Design review of an antibody Fv against an Immunity protein 45 domain-containing protein

The site on this Immunity protein 45 domain-containing protein, from Gammaproteobacteria, consists mostly of loops that mix lysines and aspartates with aromatic and aliphatic side chains. A binder has to cover the nonpolar surfaces while replacing the water it strips from nearby charges and backbone groups. All structures and binding effects described here are computed, and none comes from an experiment.

Target sequence: MKLVDCNMDWFPHGTVFRLPGKYPYENLVDFMVYDPAITDRGQGLMVSSGYKAGLILVLLPKESSTKGDLYRHSIEKNWLIKNWSQWVYPECPVSEVYVSEGYNAEPISMALT

Starting Fv: VH: EVQLVQSGAEVKKPGASVKVSCKASGYTFTKYYIYWVRQAPGQGLEWIGEIYPQDGSANFNEKFKSRATLTVDTSTSTAYLELSSLRSEDTAVYYCARLSENSYWGQGTLVTVSS VL: DIQMTQSPSSLSASVGDRVTITCKASQNVNSMFAWFQQKPGKAPKGLIYSASILFSGVPSRFSGSGSGTDFTLTISSLQPEDFATYYCQQGFGDDYTFGQGTKVEIK

Backbone model:
């Protein structure tokens, strides 16, 4: 689903944003929400696909959530949309970004299905 | 060591205001929110609001938004809760807290509102 | 407002018992959820934040689970110092709301 159209108000750790990328990324690139473990910052985004997987993209400011310290372990949707170009990836308009709750790993199967 | 030390007990009449202080020490005051919670005698906990000392931005429980003011004085590392238009149901112990991966609480301030 | 309903309202237990307390939210609160402990005459103490993460210094016999609307606090082996009142809280809404509390008493 597109980020701008989704019903999620908050994006917890493990949330994935998939979008058209430009060099040095592949044609589709994923950014994942992670915990930077830094008390004076918001959450982080890392590259989670392709050759650049594991690259820290950005540490978001504390204002990326209006919540106090106890409940700020997610990114607020409206802040992210408004601030996408300044903070995340201006090479892709926020209207072209897709969001998912995370990567789903299929259970290991001991038999062909 | 992290400490939050609150001002002493208050007795007020209905319609008055009260200002409770919460002096912080042992950490960088501007880096963490201060939470305010109250508890009426024999009752549960009730969240009042929270403030970020660096810029003074605050969030309030809607129930208190018209009567509560949260402020800080960064030069003294002190947070303040002011509650106006007091009623008898505002009788409670008022707590400040710093809640992150650690849980630090003030000792509580009893505010008694008697008619 | 998001209402938080704890169950049970009180319980009696013996040292060494496994204790389970539940909290139900009136709507989805994701994992923006915490558990607190309070002893008589004392300030509350944070136990768990983000539904399942222990506050620093909290013993490993405490655990939290759940997301969305249904949350559980478990004490694997009750100790004498664990007799207290326990409160859940959600922080998803604009108004952070507590449950009514669960009193854990000596049997």
């Amino acid at each position: 689903m597109k980020l701008v159209d989704c019903n999620m108000d908050w994006f917890p750790h493990g949330t994935v944003f998939r979008l058209p990328g430009k060099y040095p990324y592949e044609n589709l690139v994923d950014f994942m929400v992670y915990d930077p473990a830094i008390t004076d910052r918001g959450q982080g985004l890392m590259v989670s696909s392709g050759y650049k997987a594991g690259l820290i993209l950005v540490l978001l400011p504390k204002e990326s959530s209006t919540k106090g310290d106890l409940y700020r372990h997610s990114i607020e949707k409206n802040w992210l949309i408004k601030n996408w170009s300044q903070w995340v990836y201006p090479e892709c308009p926020v209207s072209e970004v897709y969001v998912s709750e995370g990567y789903n790993a299929e259970p290991i199967s001991m038999a062909l299905t | 060591e992290v400490q939050l030390v609150q001002s002493g007990a208050e007795v007020k009449k209905p319609g008055a205001s009260v200002k409770v202080s919460c002096k912080a020490s042992g950490y960088t005051f501007t880096k963490y929110y201060i939470y305010w919670v109250r508890q009426a005698p024999g009752q549960g906990l009730e969240w009042i609001g929270e403030i970020y000392p660096q810029d003074g931005s605050a969030n309030f429980n809607e129930k208190f938004k018209s009567r509560a003011t949260l402020t800080v004085d960064t030069s003294t590392s002190t947070a303040y809760l002011e509650l106006s238009s007091l009623r008898s149901e505002d009788t409670a112990v008022y707590y400040c807290a710093r809640l992150s991966e650690n849980s630090y609480w003030g000792q509580g301030t009893l505010v008694t509102v008697s008619s | 407002d998001i209402q938080m309903t704890q169950s049970p309202s009180s319980l009696s237990a013996s040292v060494g018992d496994r204790v389970t307390i539940t909290c139900k939210a009136s709507q989805n609160v994701n994992s923006m959820f915490a558990w607190f402990q309070q002893k008589p005459g004392k300030a509350p103490k944070g136990l768990i934040y983000s539904a399942s993460i222990l506050f620093s210094g909290v013993p490993s016999r405490f655990s939290g689970s759940g997301s969305g609307t249904d949350f559980t606090l478990t004490i694997s082996s009750l100790q004498p110092e664990d007799f207290a009142t326990y409160y859940c809280q959600q922080g998803f809404g604009d108004d952070y709301t507590f449950g009514q509390g669960t009193k854990v008493e000596i049997k």

The prefixes H: and L: mark the binder's heavy and light chains, and unprefixed residues belong to the target. Numbering is sequential along each chain and follows no antibody scheme. Each trial is made from, and compared with, the best design so far.

Trial 1. H:Y35L/L:A34F is predicted to be strongly deleterious. In the starting design, H:Y35 hydrogen-bonds to the backbone of D69 and L70, and L:A34 lies against Y71. The variant cannot be placed reliably on the target. Leucine lacks the hydroxyl and phenylalanine may crowd Y71, so either mutation could be responsible.

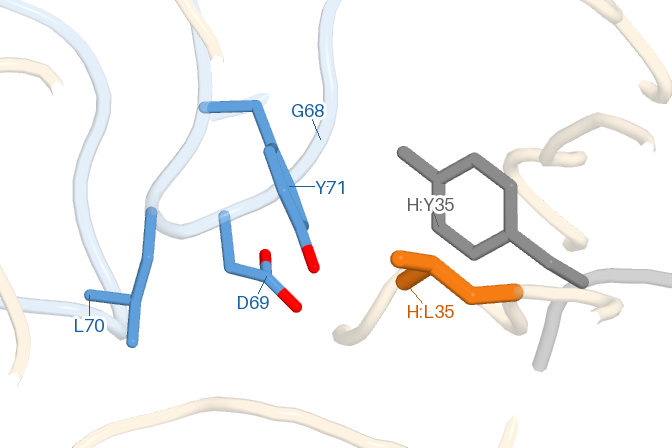
H:Y35L is shown near G68, D69, L70 and Y71, with the old side chain gray, the new one orange and target residues blue. Each close-up shows one of several predicted models, with close polar atoms joined by dashes; some don't hold up in repeat predictions, and the text doesn't count them.

Trial 2. H:Y33I/H:Y35I/L:Y96T ranks far worse than the start. Between them, these tyrosines cover K62 and the stretch from K67 to Y71, and without them no dependable binding mode emerges. The smaller, branched replacements probably leave this loop poorly supported, though their effects cannot be separated.

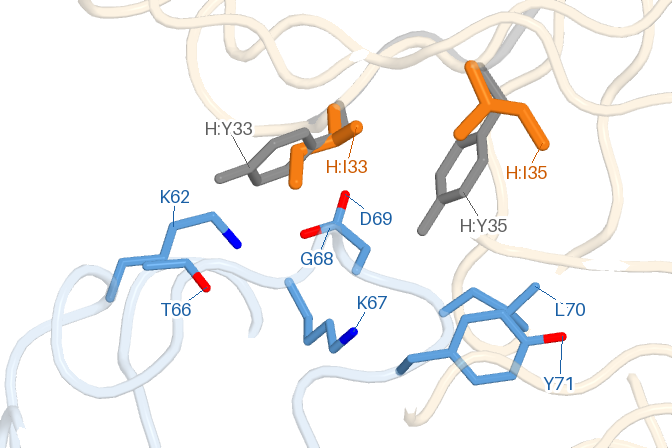
H:Y33I/H:Y35I is laid onto the earlier design's pose, beside K62 and T66 through Y71.

Trial 3. L:Y96K lowers predicted affinity. The tyrosine rests against K67 and Y71, whereas lysine keeps only Y71 and brings its positive charge near R72. The binder shifts, and H:Y33 gives up G68 and D69 for W10 and R72. Both repulsion and loss of the ring plausibly contribute.

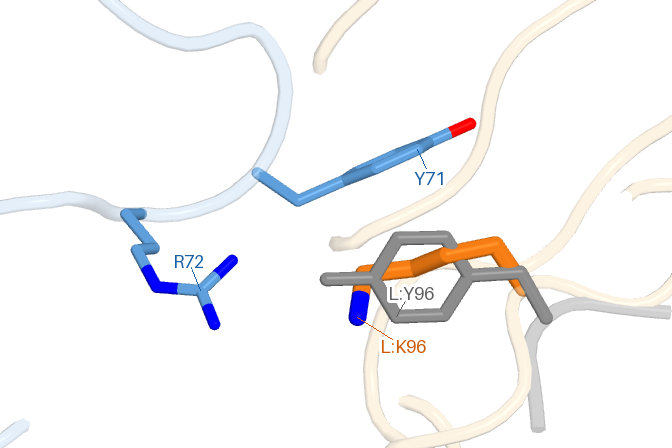
L:Y96K appears with Y71 and R72, the old binder laid onto the new pose.

Trial 4. L:F92Y is predicted to be beneficial and is carried forward. This CDR-L3 residue keeps its packing with W10 and its backbone hydrogen bond to K67. It now also contacts D9, bonds to the D9 backbone and uses its own backbone to bond to W10. The added hydroxyl seems to supply a polar partner without sacrificing aromatic contact, outweighing a lost bond between H:Y35 and L70.

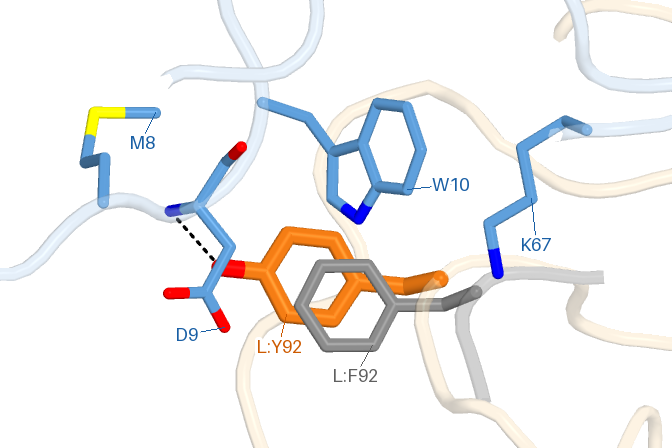
L:F92Y is shown with M8, D9, W10 and K67.

Trial 5. With L:Y96I, predicted affinity is much lower. The variant has no trustworthy modelled placement, so what becomes of the contacts with K67 and Y71 is unknown. Together with the lysine result, this suggests that the position needs tyrosine's shape or hydroxyl, and that hydrophobicity alone is insufficient.

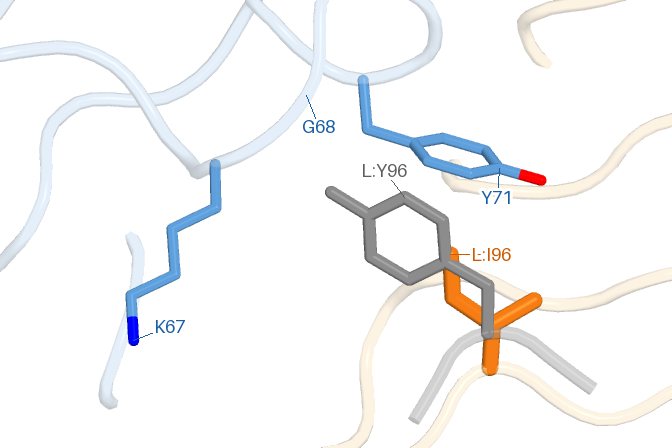
L:Y96I is drawn beside K67, G68 and Y71.

Trial 6. H:Y33W/H:Y52D ranks better and becomes the best design so far. Tryptophan preserves the contacts with G68 and D69 and extends to K67, which L:Y96 stops touching. H:D52 replaces ring packing against K62 with a salt bridge, and H:Q54 gains a hydrogen bond to the same lysine. Broader loop coverage and charge pairing are both credible explanations, but neither is isolated.

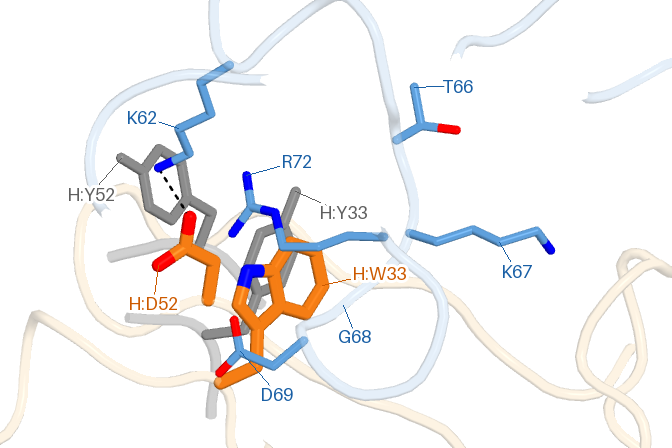
H:Y33W/H:Y52D is shown with K62, T66 through D69, and R72.

Trial 7. L:G93P is predicted to be severely deleterious. The glycine backbone hydrogen-bonds to K67, and the proline variant yields no convincing complex. Proline restricts backbone angles and removes the amide hydrogen, so it may distort the part of CDR-L3 that holds this lysine.

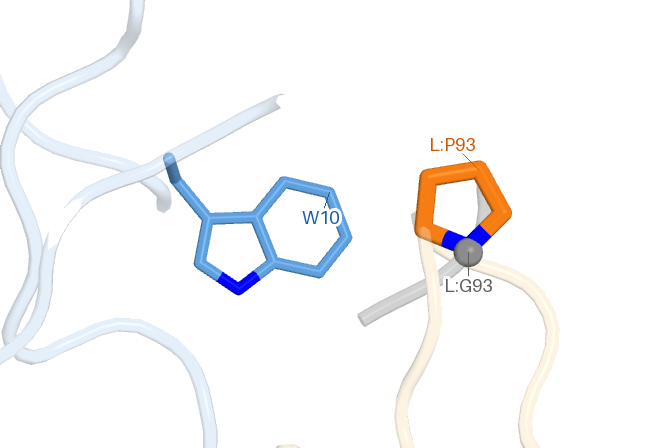
L:G93P is drawn with W10.

Trial 8. H:L99V/L:N28K/L:Y92H ranks worse. Valine still touches L70 but loses leucine's backbone-to-backbone hydrogen bond with it. Histidine retains D9 and W10 while losing the bond to K67, and L:N30 no longer bonds to W10. L:K28 forms a salt bridge with E101 from a previously unengaged position, which apparently does not make up for these losses.

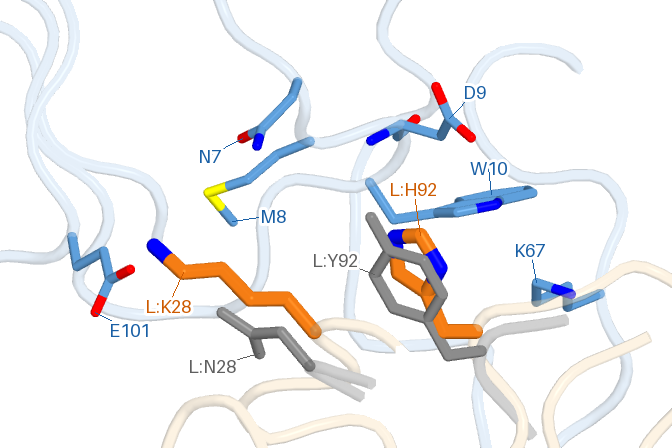
L:N28K/L:Y92H appears with N7 through W10, K67 and E101.

Trial 9. H:Y32D/L:N30Q is predicted to be neutral and is not kept. Glutamine preserves asparagine's bond to the W10 backbone, adds one to the D9 backbone, and trades packing against P12 for M8 and W10. Meanwhile, H:D32 puts a negative charge near D69, which the tyrosine only grazes. A gain and a penalty may cancel, or both effects may be small.

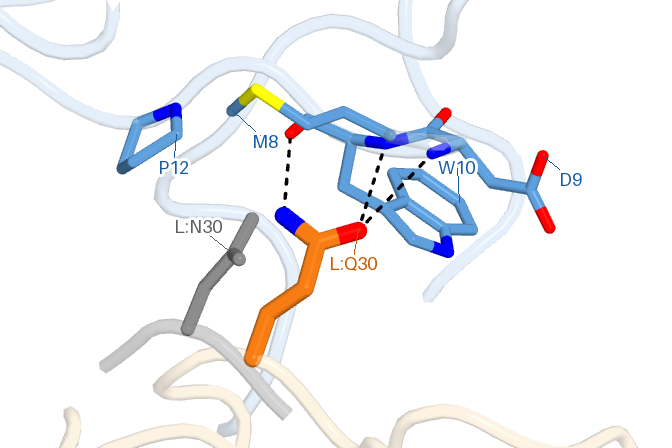
L:N30Q is shown beside M8, D9, W10 and P12.

Trial 10. L:N30Q/L:Y49H/L:G93D raises predicted affinity, and all three mutations are carried forward. Glutamine again engages M8, D9 and W10. Framework residue L:H49 lies against H73, where tyrosine only brushes L70, and L:D93 keeps the backbone bond to K67 without a modelled salt bridge. Elsewhere, L:F55 meets L70, L:Y96 regains K67, and L:Y92 switches its bond from the backbone of D9 to the side chain. The benefit cannot be assigned to any single mutation.

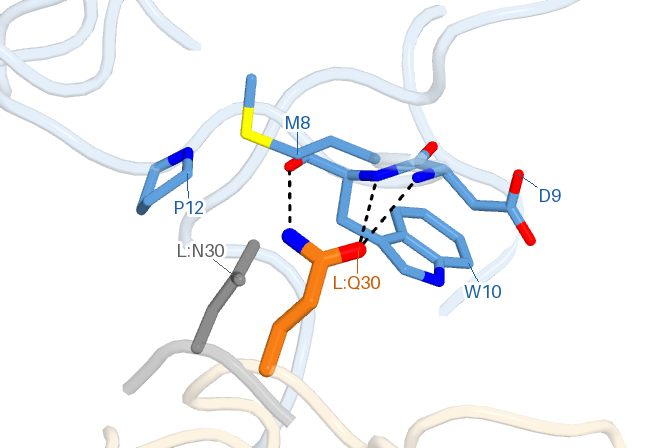
L:N30Q is drawn with M8, D9, W10 and P12.

Trial 11. L:Q30Y/L:I53R ranks far worse. Tyrosine reaches P12 and E101 but abandons glutamine's bonds to the D9 and W10 backbone. L:Y92 also loses D9, and L:H49 loses H73. Neither L:I53 nor L:R53 makes lasting contact, so disruption around D9 is the more visible explanation, although an indirect effect of arginine remains possible.

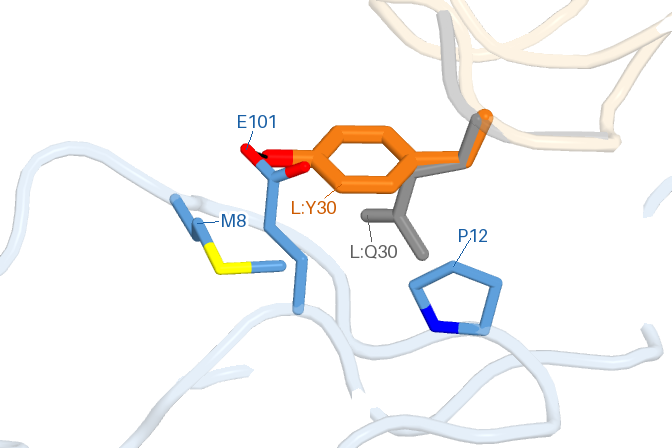
L:Q30Y appears with M8, P12 and E101, the old binder laid onto the new pose.

Trial 12. For H:W33H/H:Q54W, predicted affinity is far lower. The smaller histidine holds G68 and D69 but does not reach K67. H:W54 forfeits the hydrogen bond to K62 and finds no stable replacement, and L:H49 parts from H73. Weaker engagement of the two lysines probably contributes.

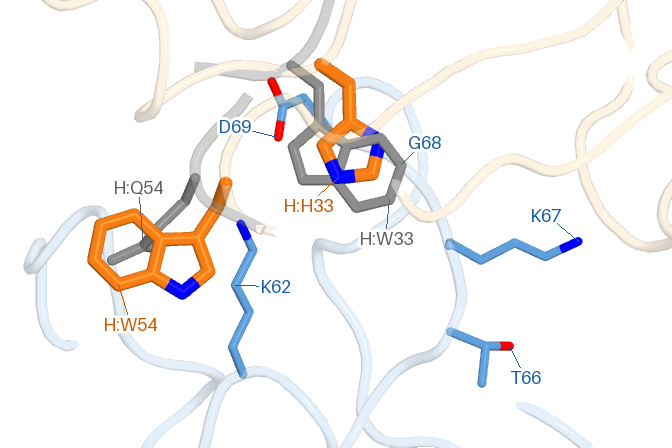
H:W33H/H:Q54W is shown with K62 and T66 through D69.

Trial 13. H:Y32I ranks about the same, and the tyrosine stays. Packing against T39 gives way to a glancing contact with D69, suggesting that this CDR-H1 position contributes little.

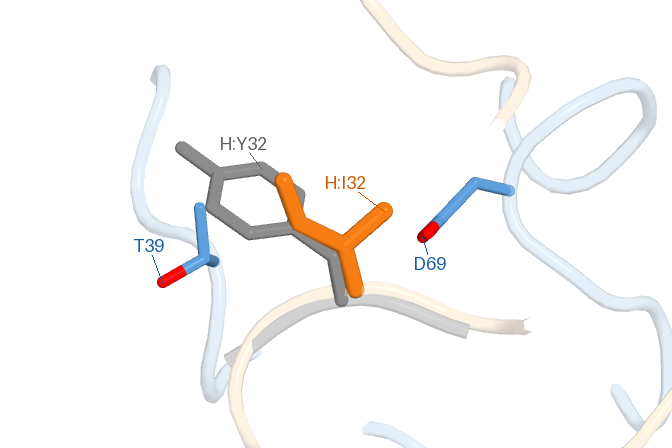
H:Y32I is drawn with T39 and D69.

Trial 14. H:E50R/L:S50R is predicted to be highly deleterious. H:E50 hydrogen-bonds to the G68 backbone, whereas H:R50 has no consistent partner. L:R50 skims H73, as serine does, along with P12 and L70. The binder moves, breaking the bonds from H:W33 to D69 and from H:N59 to T66. Arginine's side chain cannot replace glutamate as an acceptor, and added bulk and positive charge may displace the loop.

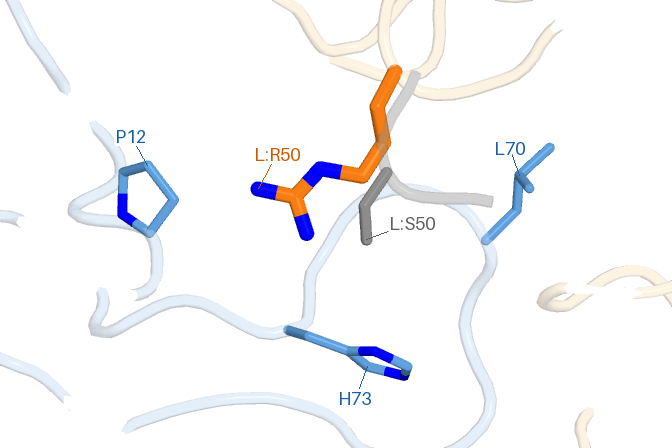
L:S50R is shown near P12, L70 and H73.

Trial 15. L:Q30D/L:A34V/L:Y92R ranks much worse. The shorter aspartate loses glutamine's bonds to the target backbone and scarcely reaches W10. Arginine forms a salt bridge with D9 but surrenders tyrosine's contacts with W10. Valine adds L70 to alanine's contact with Y71, while L:Y96 loses K67. Uncovering W10 is a likely cost, though crowding by valine cannot be excluded.

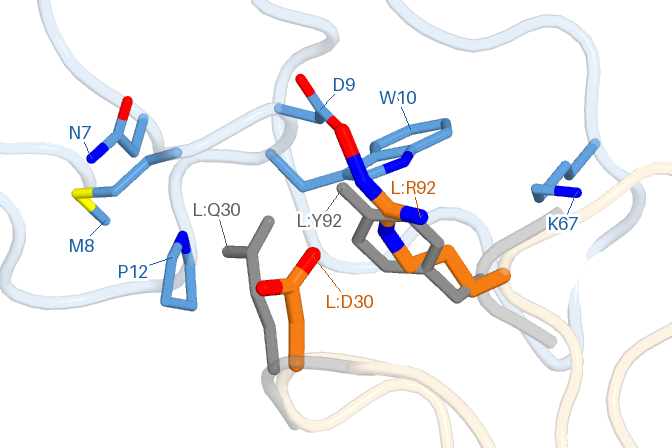
L:Q30D/L:Y92R appears with N7 through W10, P12 and K67.

The best design overall comes from trial 10 and carries H:Y33W/H:Y52D/L:N30Q/L:Y49H/L:F92Y/L:G93D. It ranks far better than the start, and its interface is predicted with confidence.

Final Fv: VH: EVQLVQSGAEVKKPGASVKVSCKASGYTFTKYWIYWVRQAPGQGLEWIGEIDPQDGSANFNEKFKSRATLTVDTSTSTAYLELSSLRSEDTAVYYCARLSENSYWGQGTLVTVSS VL: DIQMTQSPSSLSASVGDRVTITCKASQNVQSMFAWFQQKPGKAPKGLIHSASILFSGVPSRFSGSGSGTDFTLTISSLQPEDFATYYCQQGYDDDYTFGQGTKVEIK

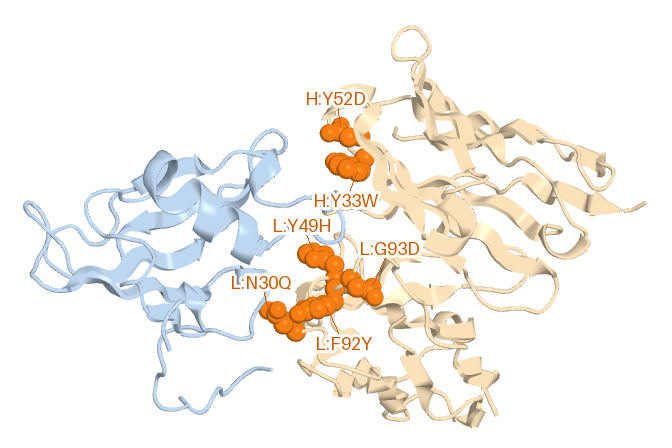
The whole final complex is shown with the target pale blue, the binder pale orange and side chains that differ from the start as orange spheres.

The predictions favor a binder that surrounds the T66 to Y71 loop with aromatic rings and hydrogen-bonds to its backbone. L:Y96 has the most direct support. Combined mutations also point to a large ring at H:W33, a tyrosine at H:Y35, an acceptor at H:E50 and the backbone pairing of H:L99. K62 is best matched by acidic H:D52 and polar H:Q54. Around D9 and W10, the preferred partners are the hydroxyl-bearing ring of L:Y92 and, less certainly, the long amide of L:Q30. Keeping L:A34 small and L:H49 against H73 is prudent, although neither is tested alone, while H:Y32 tolerates change.

The predictions disfavor stripping the central aromatics, putting proline in place of L:D93, and adding positive charge beside the central loop. Variants that gain a salt bridge while giving up backbone hydrogen bonds or W10 packing also rank worse.